# An antibody against a Sphingomonas sigma factor domain

The starting design is an antibody Fv that sits across the helices and a connecting loop of its target, a Sphingomonas protein containing an RNA polymerase sigma factor 70 region 4 type 2 domain.

Target: MDSVMNRDDIAARYRAAFQALPARTRTVFWLHCMLGRKISVVAQELTIPTVEVEDHLAAALVAIGSALDAQAVDAPVGE

Starting design: VH: QVQLQESGPGLVKPSETLSLTCTVSGSSISSYNFHWVRQPPGKGLEGLGVIFLIDIEKYNSALMSRVTISKDNSKSQVSLKMSSLTAADTAVYYCARTYKNRGMDVWGQGTTVTVSS VL: DIQMTQSPSSLSASLGDRVTISCSASQGIYDLLNWYQQKPDGTVKLLIYYADSLASGVPSRFSGSGSGTDYTLTISSLQPEDIATYYCQQYYSDEFTFGGGTKLEIK

Folding the sequences together gives this model.
Amino acid sequence: MDSVMNRDDIAARYRAAFQALPARTRTVFWLHCMLGRKISVVAQELTIPTVEVEDHLAAALVAIGSALDAQAVDAPVGE
Amino acid sequence: QVQLQESGPGLVKPSETLSLTCTVSGSSISSYNFHWVRQPPGKGLEGLGVIFLIDIEKYNSALMSRVTISKDNSKSQVSLKMSSLTAADTAVYYCARTYKNRGMDVWGQGTTVTVSS
Amino acid sequence: DIQMTQSPSSLSASLGDRVTISCSASQGIYDLLNWYQQKPDGTVKLLIYYADSLASGVPSRFSGSGSGTDYTLTISSLQPEDIATYYCQQYYSDEFTFGGGTKLEIK
């Protein structure tokens, strides 16, 4: 039960979870989380309300978190 | 202390394939994006491409047919391959990492590659 | 692709001077702009990210400003160790294009 995913497994599961996202959710996640655009900028470029951008991000985090398993290694973002 | 170190041949022949390795110490590579950037003599910095933490690569559109970036998380290495070399590919080659939207916050010292007969 | 134009390409200034370096993008980049310093020995470090955020360990005499297509790096009081070439870089698109650089020399 205490198995830790290695880093290659984590990256592969992350990639698969990203690719499985619905199209608009995947686009929002890419623009904000990968390219670093602010939520307001993403909303402007996709011509959708900021709350819809936030909803897409929340959905992406749930889907990716579920795919990575609750027992995945907790790697700090600063590492 | 996180450190990036480029390694590879200093002299290669035209038409051959360049292979460079960026070795990362002091941190895992799984949470970061990694870039390759080059600088021809007397010229500016030119991005070659990036490998994102989710194993998706994006390349400079002018070079994408010749460039491949890969990583090996277990060895903490990021690699560059560039095919069909010409003298114009003579440059210092850097690897660099990106943390979130904070730019390339750690750079290697660079490795000089000369393409000459 | 997004073109980044820096000006001037080189400049000389005296110690203590206020120095400004300009960077212009071929389209709006929503403040997704970094500034880098490259020392004469080739070492590169991040100065500014997100147009105006100072990177860790960078002296407060460095600042960034701008919006839309036009951005500026300012050194409020030039020091001897600021001899370098300065590069802007957009990271709005996934090509992460650099400007042509500005070589700064001390008179």

Numbering runs sequentially along each chain. Antibody residues are marked heavy or light, and all others are the target's. Every verdict on binding comes from a prediction about the interface, and the structures are likewise computed, not measured.

In CDR-H2, heavy Phe52, Leu53, Ile54 and Ile56 cover a hydrophobic patch made of Tyr14, Phe18, Trp30, Met34 and Leu35. Heavy Asn101 in CDR-H3 rests on the loop at Gly36, while the light chain meets Arg37, Lys38, Val41 and Glu45. Each new design is compared with the working design, the best so far.

## The hydrophobic patch and its rim

Can you say whether heavy F52R with light Y50D raises predicted binding? It doesn't; it lowers it. Heavy Phe52 lies against Trp30, Met34 and Leu35, and light Tyr50 in CDR-L2 against Lys38. Trading both rings for charges probably costs packing, but the variant has no reliable placement, so its contacts are unknown.

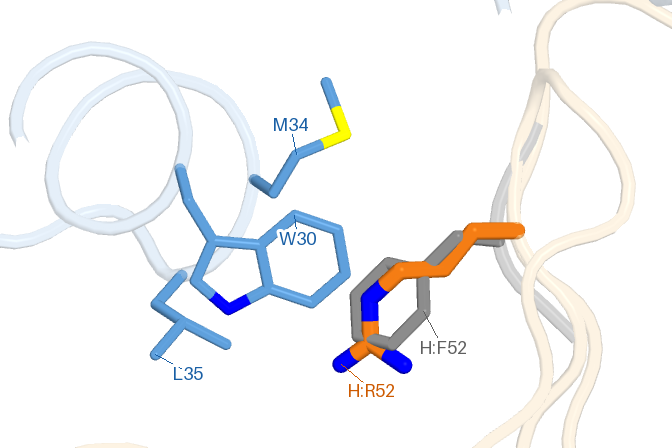
Heavy F52R overlaid on the earlier pose near Trp30, Met34 and Leu35, with the old side chain gray, the new one orange and target residues blue. Each close-up shows one of several predicted models, with close polar atoms joined by dashes; only those that persist from model to model count as bonds in the text.

What is your verdict on heavy Y99N/K100M: a help, a hindrance, or neither? Neither, really, for predicted binding. In CDR-H3, heavy position 99 makes no lasting contact either way. Heavy Lys100 only grazes Val77, and its methionine replacement reaches Met34 without evident benefit. The working design stays.

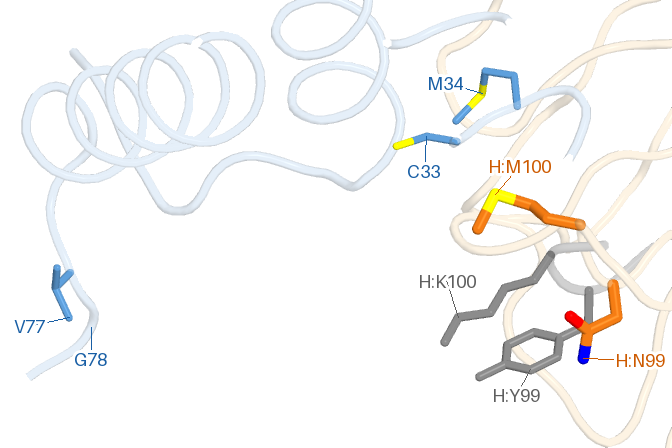
Heavy Y99N/K100M near Cys33, Met34 and Val77.

Does the variant with heavy S30N and light S53N lose affinity? No, it is predicted to gain affinity, and it becomes the working design. Heavy position 30 in CDR-H1 just brushes Arg7 before and after, and light position 53 in CDR-L2 stays clear of the target. Heavy Lys100 now touches Cys33, but the mutated residues' own contacts don't explain the gain.

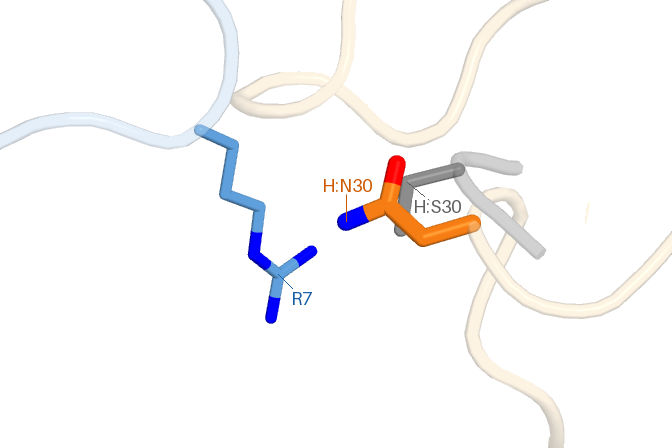
Heavy S30N beside Arg7.

## The loop around Gly36 and the helix beyond

Does heavy N30S/N101Y with light Y30K sacrifice binding strength? Yes, a great deal of predicted strength is lost. The mutations undo the recent CDR-H1 change, remove the hydrogen bond from heavy Asn101 to the Gly36 backbone, and take light Tyr30 off Val41 and Glu45. With no dependable model of the complex, the cause is unclear.

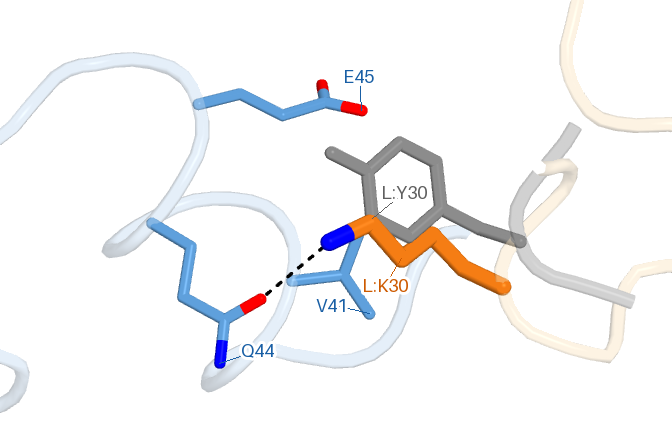
Light Y30K near Val41, Gln44 and Glu45.

Is heavy N101Y with light Y30K/L32V a favourable change? Yes, predicted binding improves greatly, and all three mutations enter the working design. Heavy Tyr101 spans His32, Gly36 and Lys38, where asparagine reached only Gly36. In CDR-L1, light Lys30 keeps the Val41 contact and forms a salt bridge with Glu45, while light Val32 sits on Gly36 instead of Arg37. Heavy Lys100 gains His32 and a backbone hydrogen bond with Cys33, though CDR-H2 sheds a few contacts.

Two of these mutations were also in the previous design. The difference lies in keeping heavy Asn30, shortening light Leu32, or both. Perhaps valine lets the antibody settle closer to the loop.

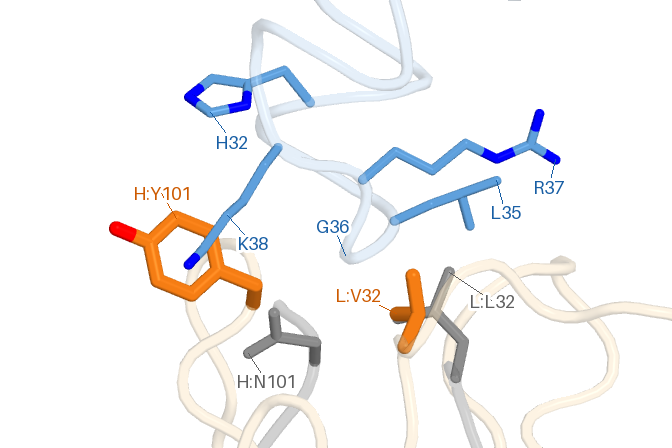
Heavy N101Y and light L32V around His32, Gly36, Arg37 and Lys38.

Can you say whether heavy Y99V/K100M raises predicted binding? It doesn't; it lowers it sharply, and no convincing pose emerges. Heavy Tyr99 only skims Cys33, but heavy Lys100 now lies along His32 and Cys33. Methionine was tolerated there earlier, so either the new setting is more demanding or the β-branched valine disturbs CDR-H3.

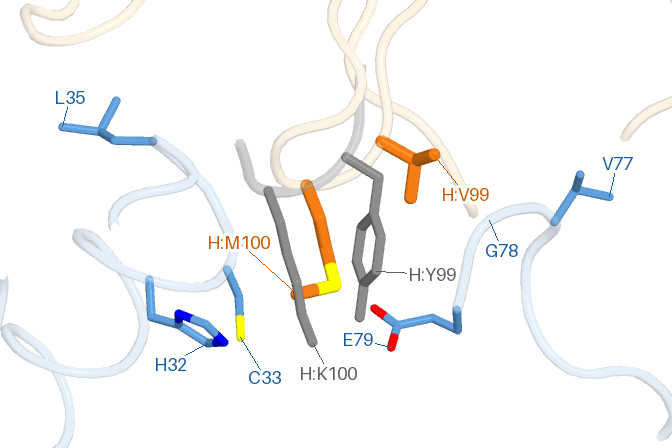
Heavy Y99V/K100M near His32, Cys33 and Val77.

## Where the two chains meet the target

Is heavy F52V with light Y92F a help, a hindrance, or neither? A large hindrance to predicted binding, leaving the placement uncertain. Valine offers less surface than heavy Phe52 does for covering Trp30 and Met34. In CDR-L3, phenylalanine lacks the hydroxyl with which light Tyr92 can hydrogen-bond to Glu45. Either loss could matter.

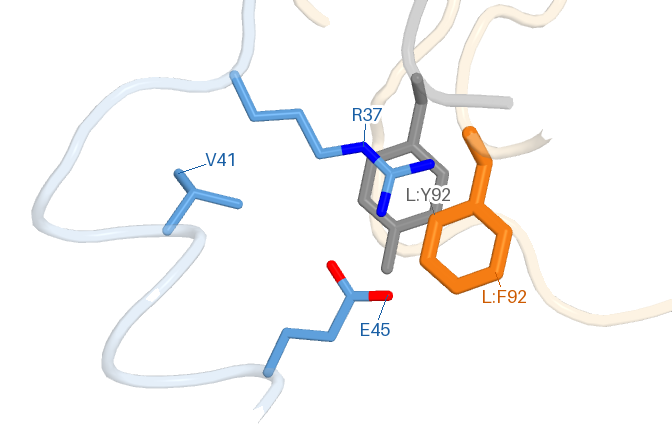
Light Y92F near Arg37, Val41 and Glu45.

Does the heavy I54L/I56F variant lose affinity? Yes, predicted affinity falls. Heavy Leu54 keeps Phe18 but trades Trp30 and Met34 for Tyr14, while heavy Phe56 extends from Phe18 to Arg15 and Trp30. Meanwhile heavy Asp55 loses Arg15, and heavy Lys100 its backbone bond with Cys33. The reshaped hydrophobic pair seems to pack at its neighbours' expense.

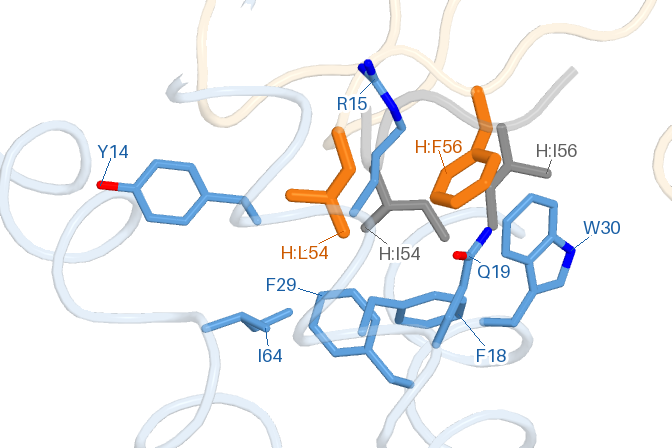
Heavy I54L/I56F among Tyr14, Arg15, Phe18 and Trp30.

Does heavy K100F with light Y50D/Y92H sacrifice binding strength? Yes, predicted strength drops steeply. Three hydrogen-bonding positions change together: heavy Lys100 at Cys33, light Tyr50 at the Lys38 backbone, and light Tyr92 at Arg37 and Glu45. The variant cannot be placed with confidence, and no single mutation can be blamed.

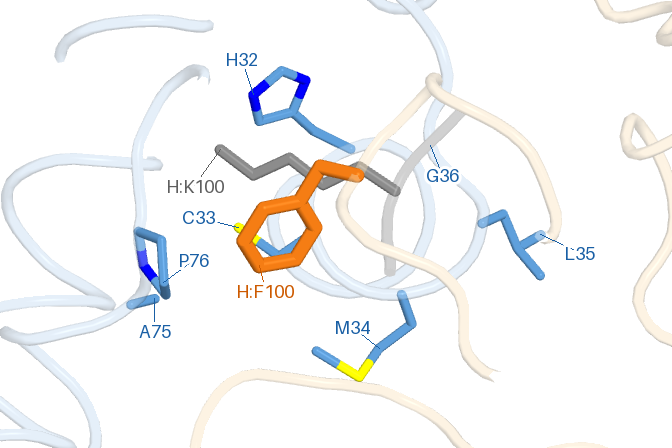
Heavy K100F near His32, Cys33 and Met34.

Is heavy K100F with light V32D a favourable change? No, it is predicted to be strongly unfavourable. Heavy Phe100 keeps only its packing on Cys33, losing His32 and the backbone bond. Light Asp32 leaves Gly36 and only grazes Arg37 and Val41, and light Tyr91 loses its packing on Leu35 and backbone bond with Gly36. Contacts gained elsewhere apparently cannot replace this close fit.

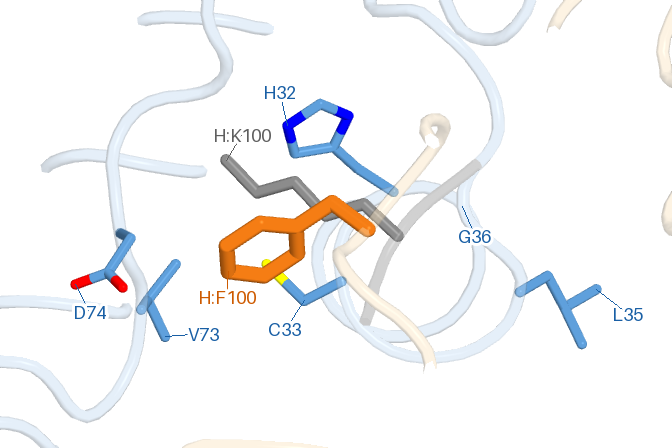
Heavy K100F beside His32, Cys33 and Gly36.

Can you say whether heavy S28Q/I54F/K100F raises predicted binding? It doesn't; it lowers it a long way. Heavy Ser28 in CDR-H1 has no stable contact to lose, but heavy Ile54 nestles among Phe18, Trp30 and Met34, where a ring may not fit. Heavy Lys100 is again replaced at His32 and Cys33. Without a trustworthy pose, crowding remains a guess.

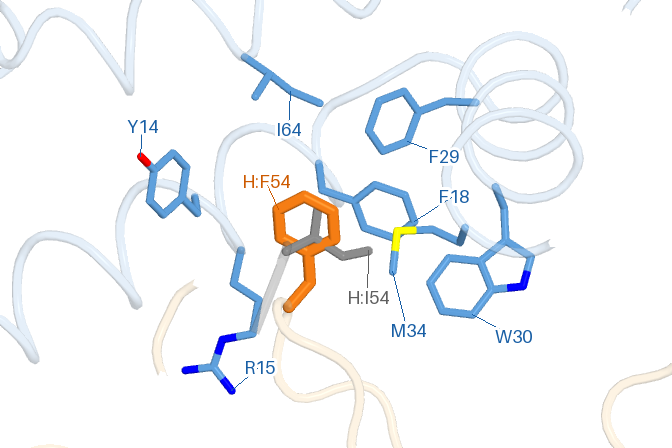
Heavy I54F among Phe18, Phe29, Trp30 and Met34.

What is your verdict on heavy N30W/N33M: a help, a hindrance, or neither? A serious hindrance, by prediction, with no well-defined complex. In the working design's CDR-H1, heavy Asn30 rests on Tyr14 and heavy Asn33 skims Cys33 and Met34. Larger, greasier side chains may lack room in these places.

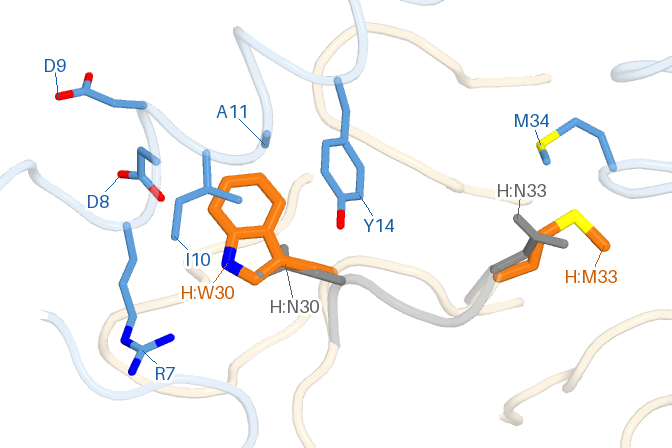
Heavy N30W/N33M overlaid on the earlier pose near Arg7, Tyr14 and Met34.

Does the variant with heavy Y101N and light Y50F lose affinity? Yes, much predicted affinity is lost, and the pose is unresolved. Asparagine is probably too short to span His32, Gly36 and Lys38 as heavy Tyr101 does. Light Phe50 also lacks the hydroxyl that presumably makes the tyrosine's bond to the Lys38 backbone.

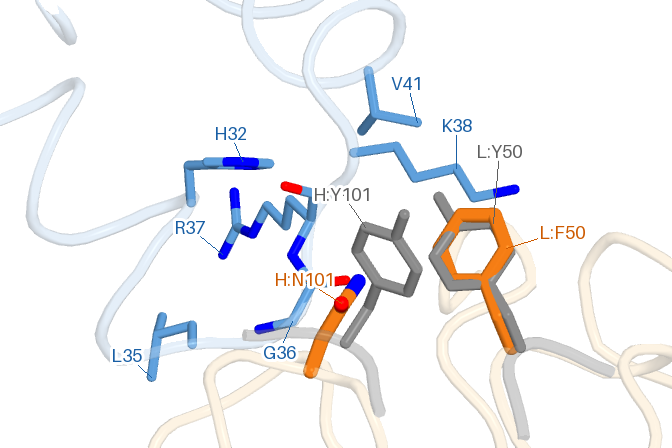
Heavy Y101N and light Y50F overlaid on the earlier pose around His32, Gly36 and Lys38.

Does heavy L53F/Y101D sacrifice binding strength? Yes, the predicted loss is large. Heavy Phe53 touches Tyr14 and Met34 just as leucine did, but heavy Asp101 retains only Gly36. The antibody shifts, gaining some CDR-H2 packing while heavy Lys100 loses His32 and its backbone bond with Cys33. This suggests that a ring at heavy position 101 serves better than a negative charge, even near Lys38.

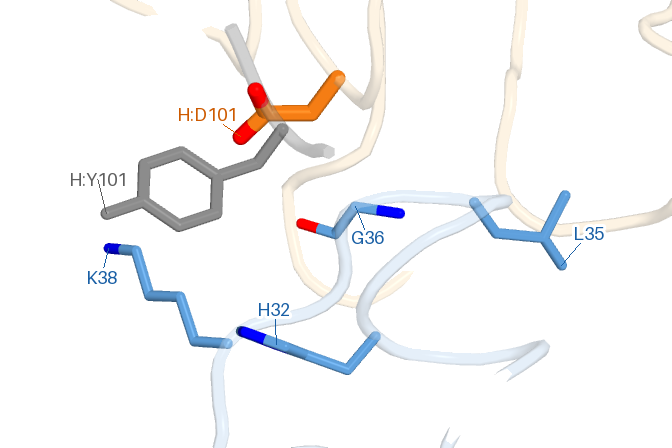
Heavy Y101D near His32, Gly36 and Lys38.

## CDR-H2, CDR-L3 and their surroundings

Is heavy I54V with light Y91M a favourable change? Yes, it is predicted to be favourable, and both mutations join the working design. Heavy Val54 keeps Phe18 and Met34 and exchanges Trp30 for Phe29, while heavy Ile56 picks up Trp30 and heavy Asn33 packs against Met34. Light Met91 gives up Leu35 but keeps the packing and backbone bond at Gly36. The smaller valine may seat CDR-H2 better, though the credit belongs to the pair.

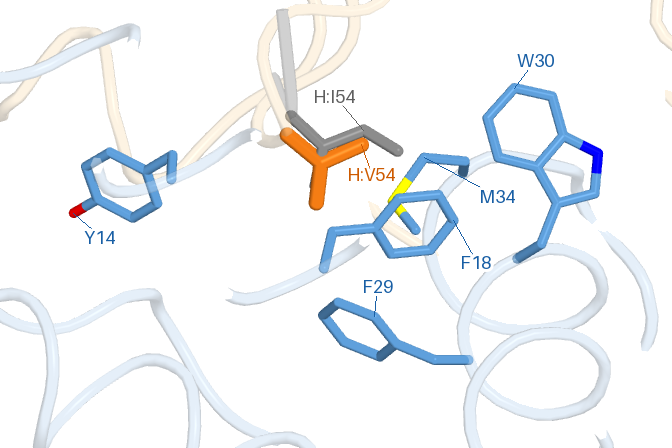
Heavy I54V among Phe18, Phe29, Trp30 and Met34.

Can you say whether heavy D55N with light Y92F raises predicted binding? It doesn't; it lowers it greatly. Both keep their backbone hydrogen bonds, to Arg15 and Arg37 respectively. However, neutral heavy Asn55 loses the salt bridge and packing with Arg15, and light Phe92 loses Glu45 altogether. Similar shape is apparently not enough without the charge and the hydroxyl.

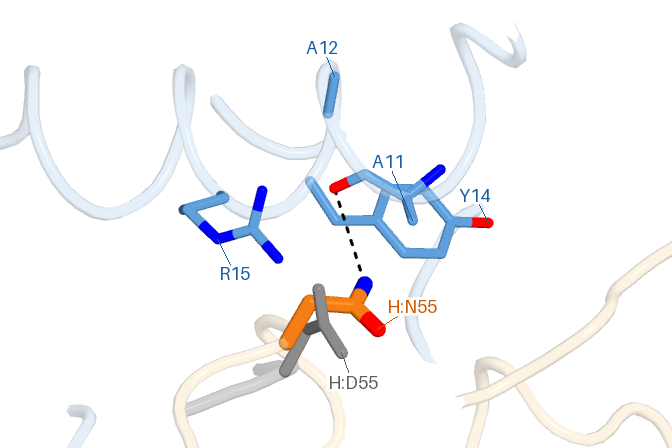
Heavy D55N beside Ala11 and Arg15.

Is heavy S28R/Y32G a help, a hindrance, or neither? A major hindrance to predicted binding. Heavy position 28 stays off the target, and heavy Tyr32 has only a glancing contact with Val77 to lose. Yet heavy Asn33 loses its bond to the Cys33 backbone and its packing on Met34, and heavy Asn73 in the framework leaves Ile10. A flexible glycine may unsettle CDR-H1.

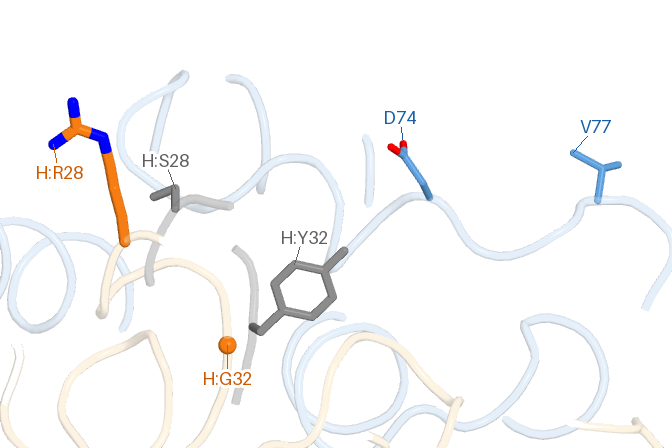
Heavy S28R/Y32G near Asp74 and Val77.

Does the heavy F52K/Y101P variant lose affinity? Yes, predicted affinity drops heavily, and no credible placement is found. Lysine brings a charge to where heavy Phe52 covers Trp30 and Met34. Proline constrains the backbone and is unlikely to match the reach of heavy Tyr101 across His32, Gly36 and Lys38.

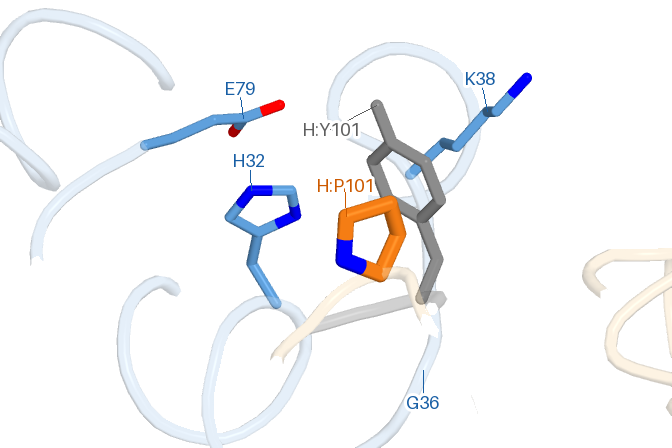
Heavy Y101P overlaid on the earlier pose near His32, Gly36 and Lys38.

## The whole interface

The best design carries heavy S30N/I54V/N101Y and light Y30K/L32V/S53N/Y91M. Its interface is modelled with confidence, and it is predicted to bind far better than the start.

Final design: VH: QVQLQESGPGLVKPSETLSLTCTVSGSSINSYNFHWVRQPPGKGLEGLGVIFLVDIEKYNSALMSRVTISKDNSKSQVSLKMSSLTAADTAVYYCARTYKYRGMDVWGQGTTVTVSS VL: DIQMTQSPSSLSASLGDRVTISCSASQGIKDVLNWYQQKPDGTVKLLIYYADNLASGVPSRFSGSGSGTDYTLTISSLQPEDIATYYCQQMYSDEFTFGGGTKLEIK

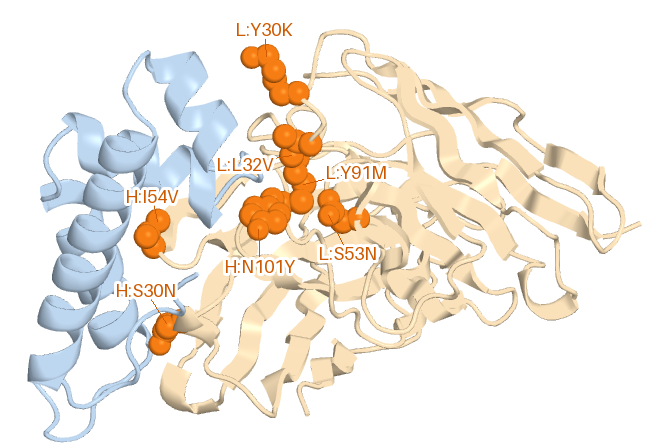
The final complex, with the target pale blue, the antibody pale orange and side chains that differ from the start as orange spheres.

Because mutations always came in groups, the preferences at single positions are inferences. Over Phe18, Phe29, Trp30 and Met34, the predictions favour a closely fitted hydrophobic surface: a ring at heavy 52, a small valine at heavy 54, and aliphatic residues at heavy 53 and 56.

From His32 to Lys38, they favour lysine at heavy 100, a broad tyrosine at heavy 101 and a compact valine at light 32. Hydrogen bonds to the target's backbone run along this stretch, from heavy Asn33 and Lys100 and light Tyr50, Met91 and Tyr92. At the edges, they favour heavy Asp55 paired with Arg15, and light Lys30 and the light Tyr92 hydroxyl facing Glu45.

The predictions argue against charged or small residues at heavy 52, added bulk at heavy 54 and 56, a ring at heavy 100, and short side chains at heavy 101. They also discourage aspartate at light 32 or 50, removing the hydroxyls of light Tyr50 and Tyr92, and drastic size changes in CDR-H1, even where it hardly meets the target.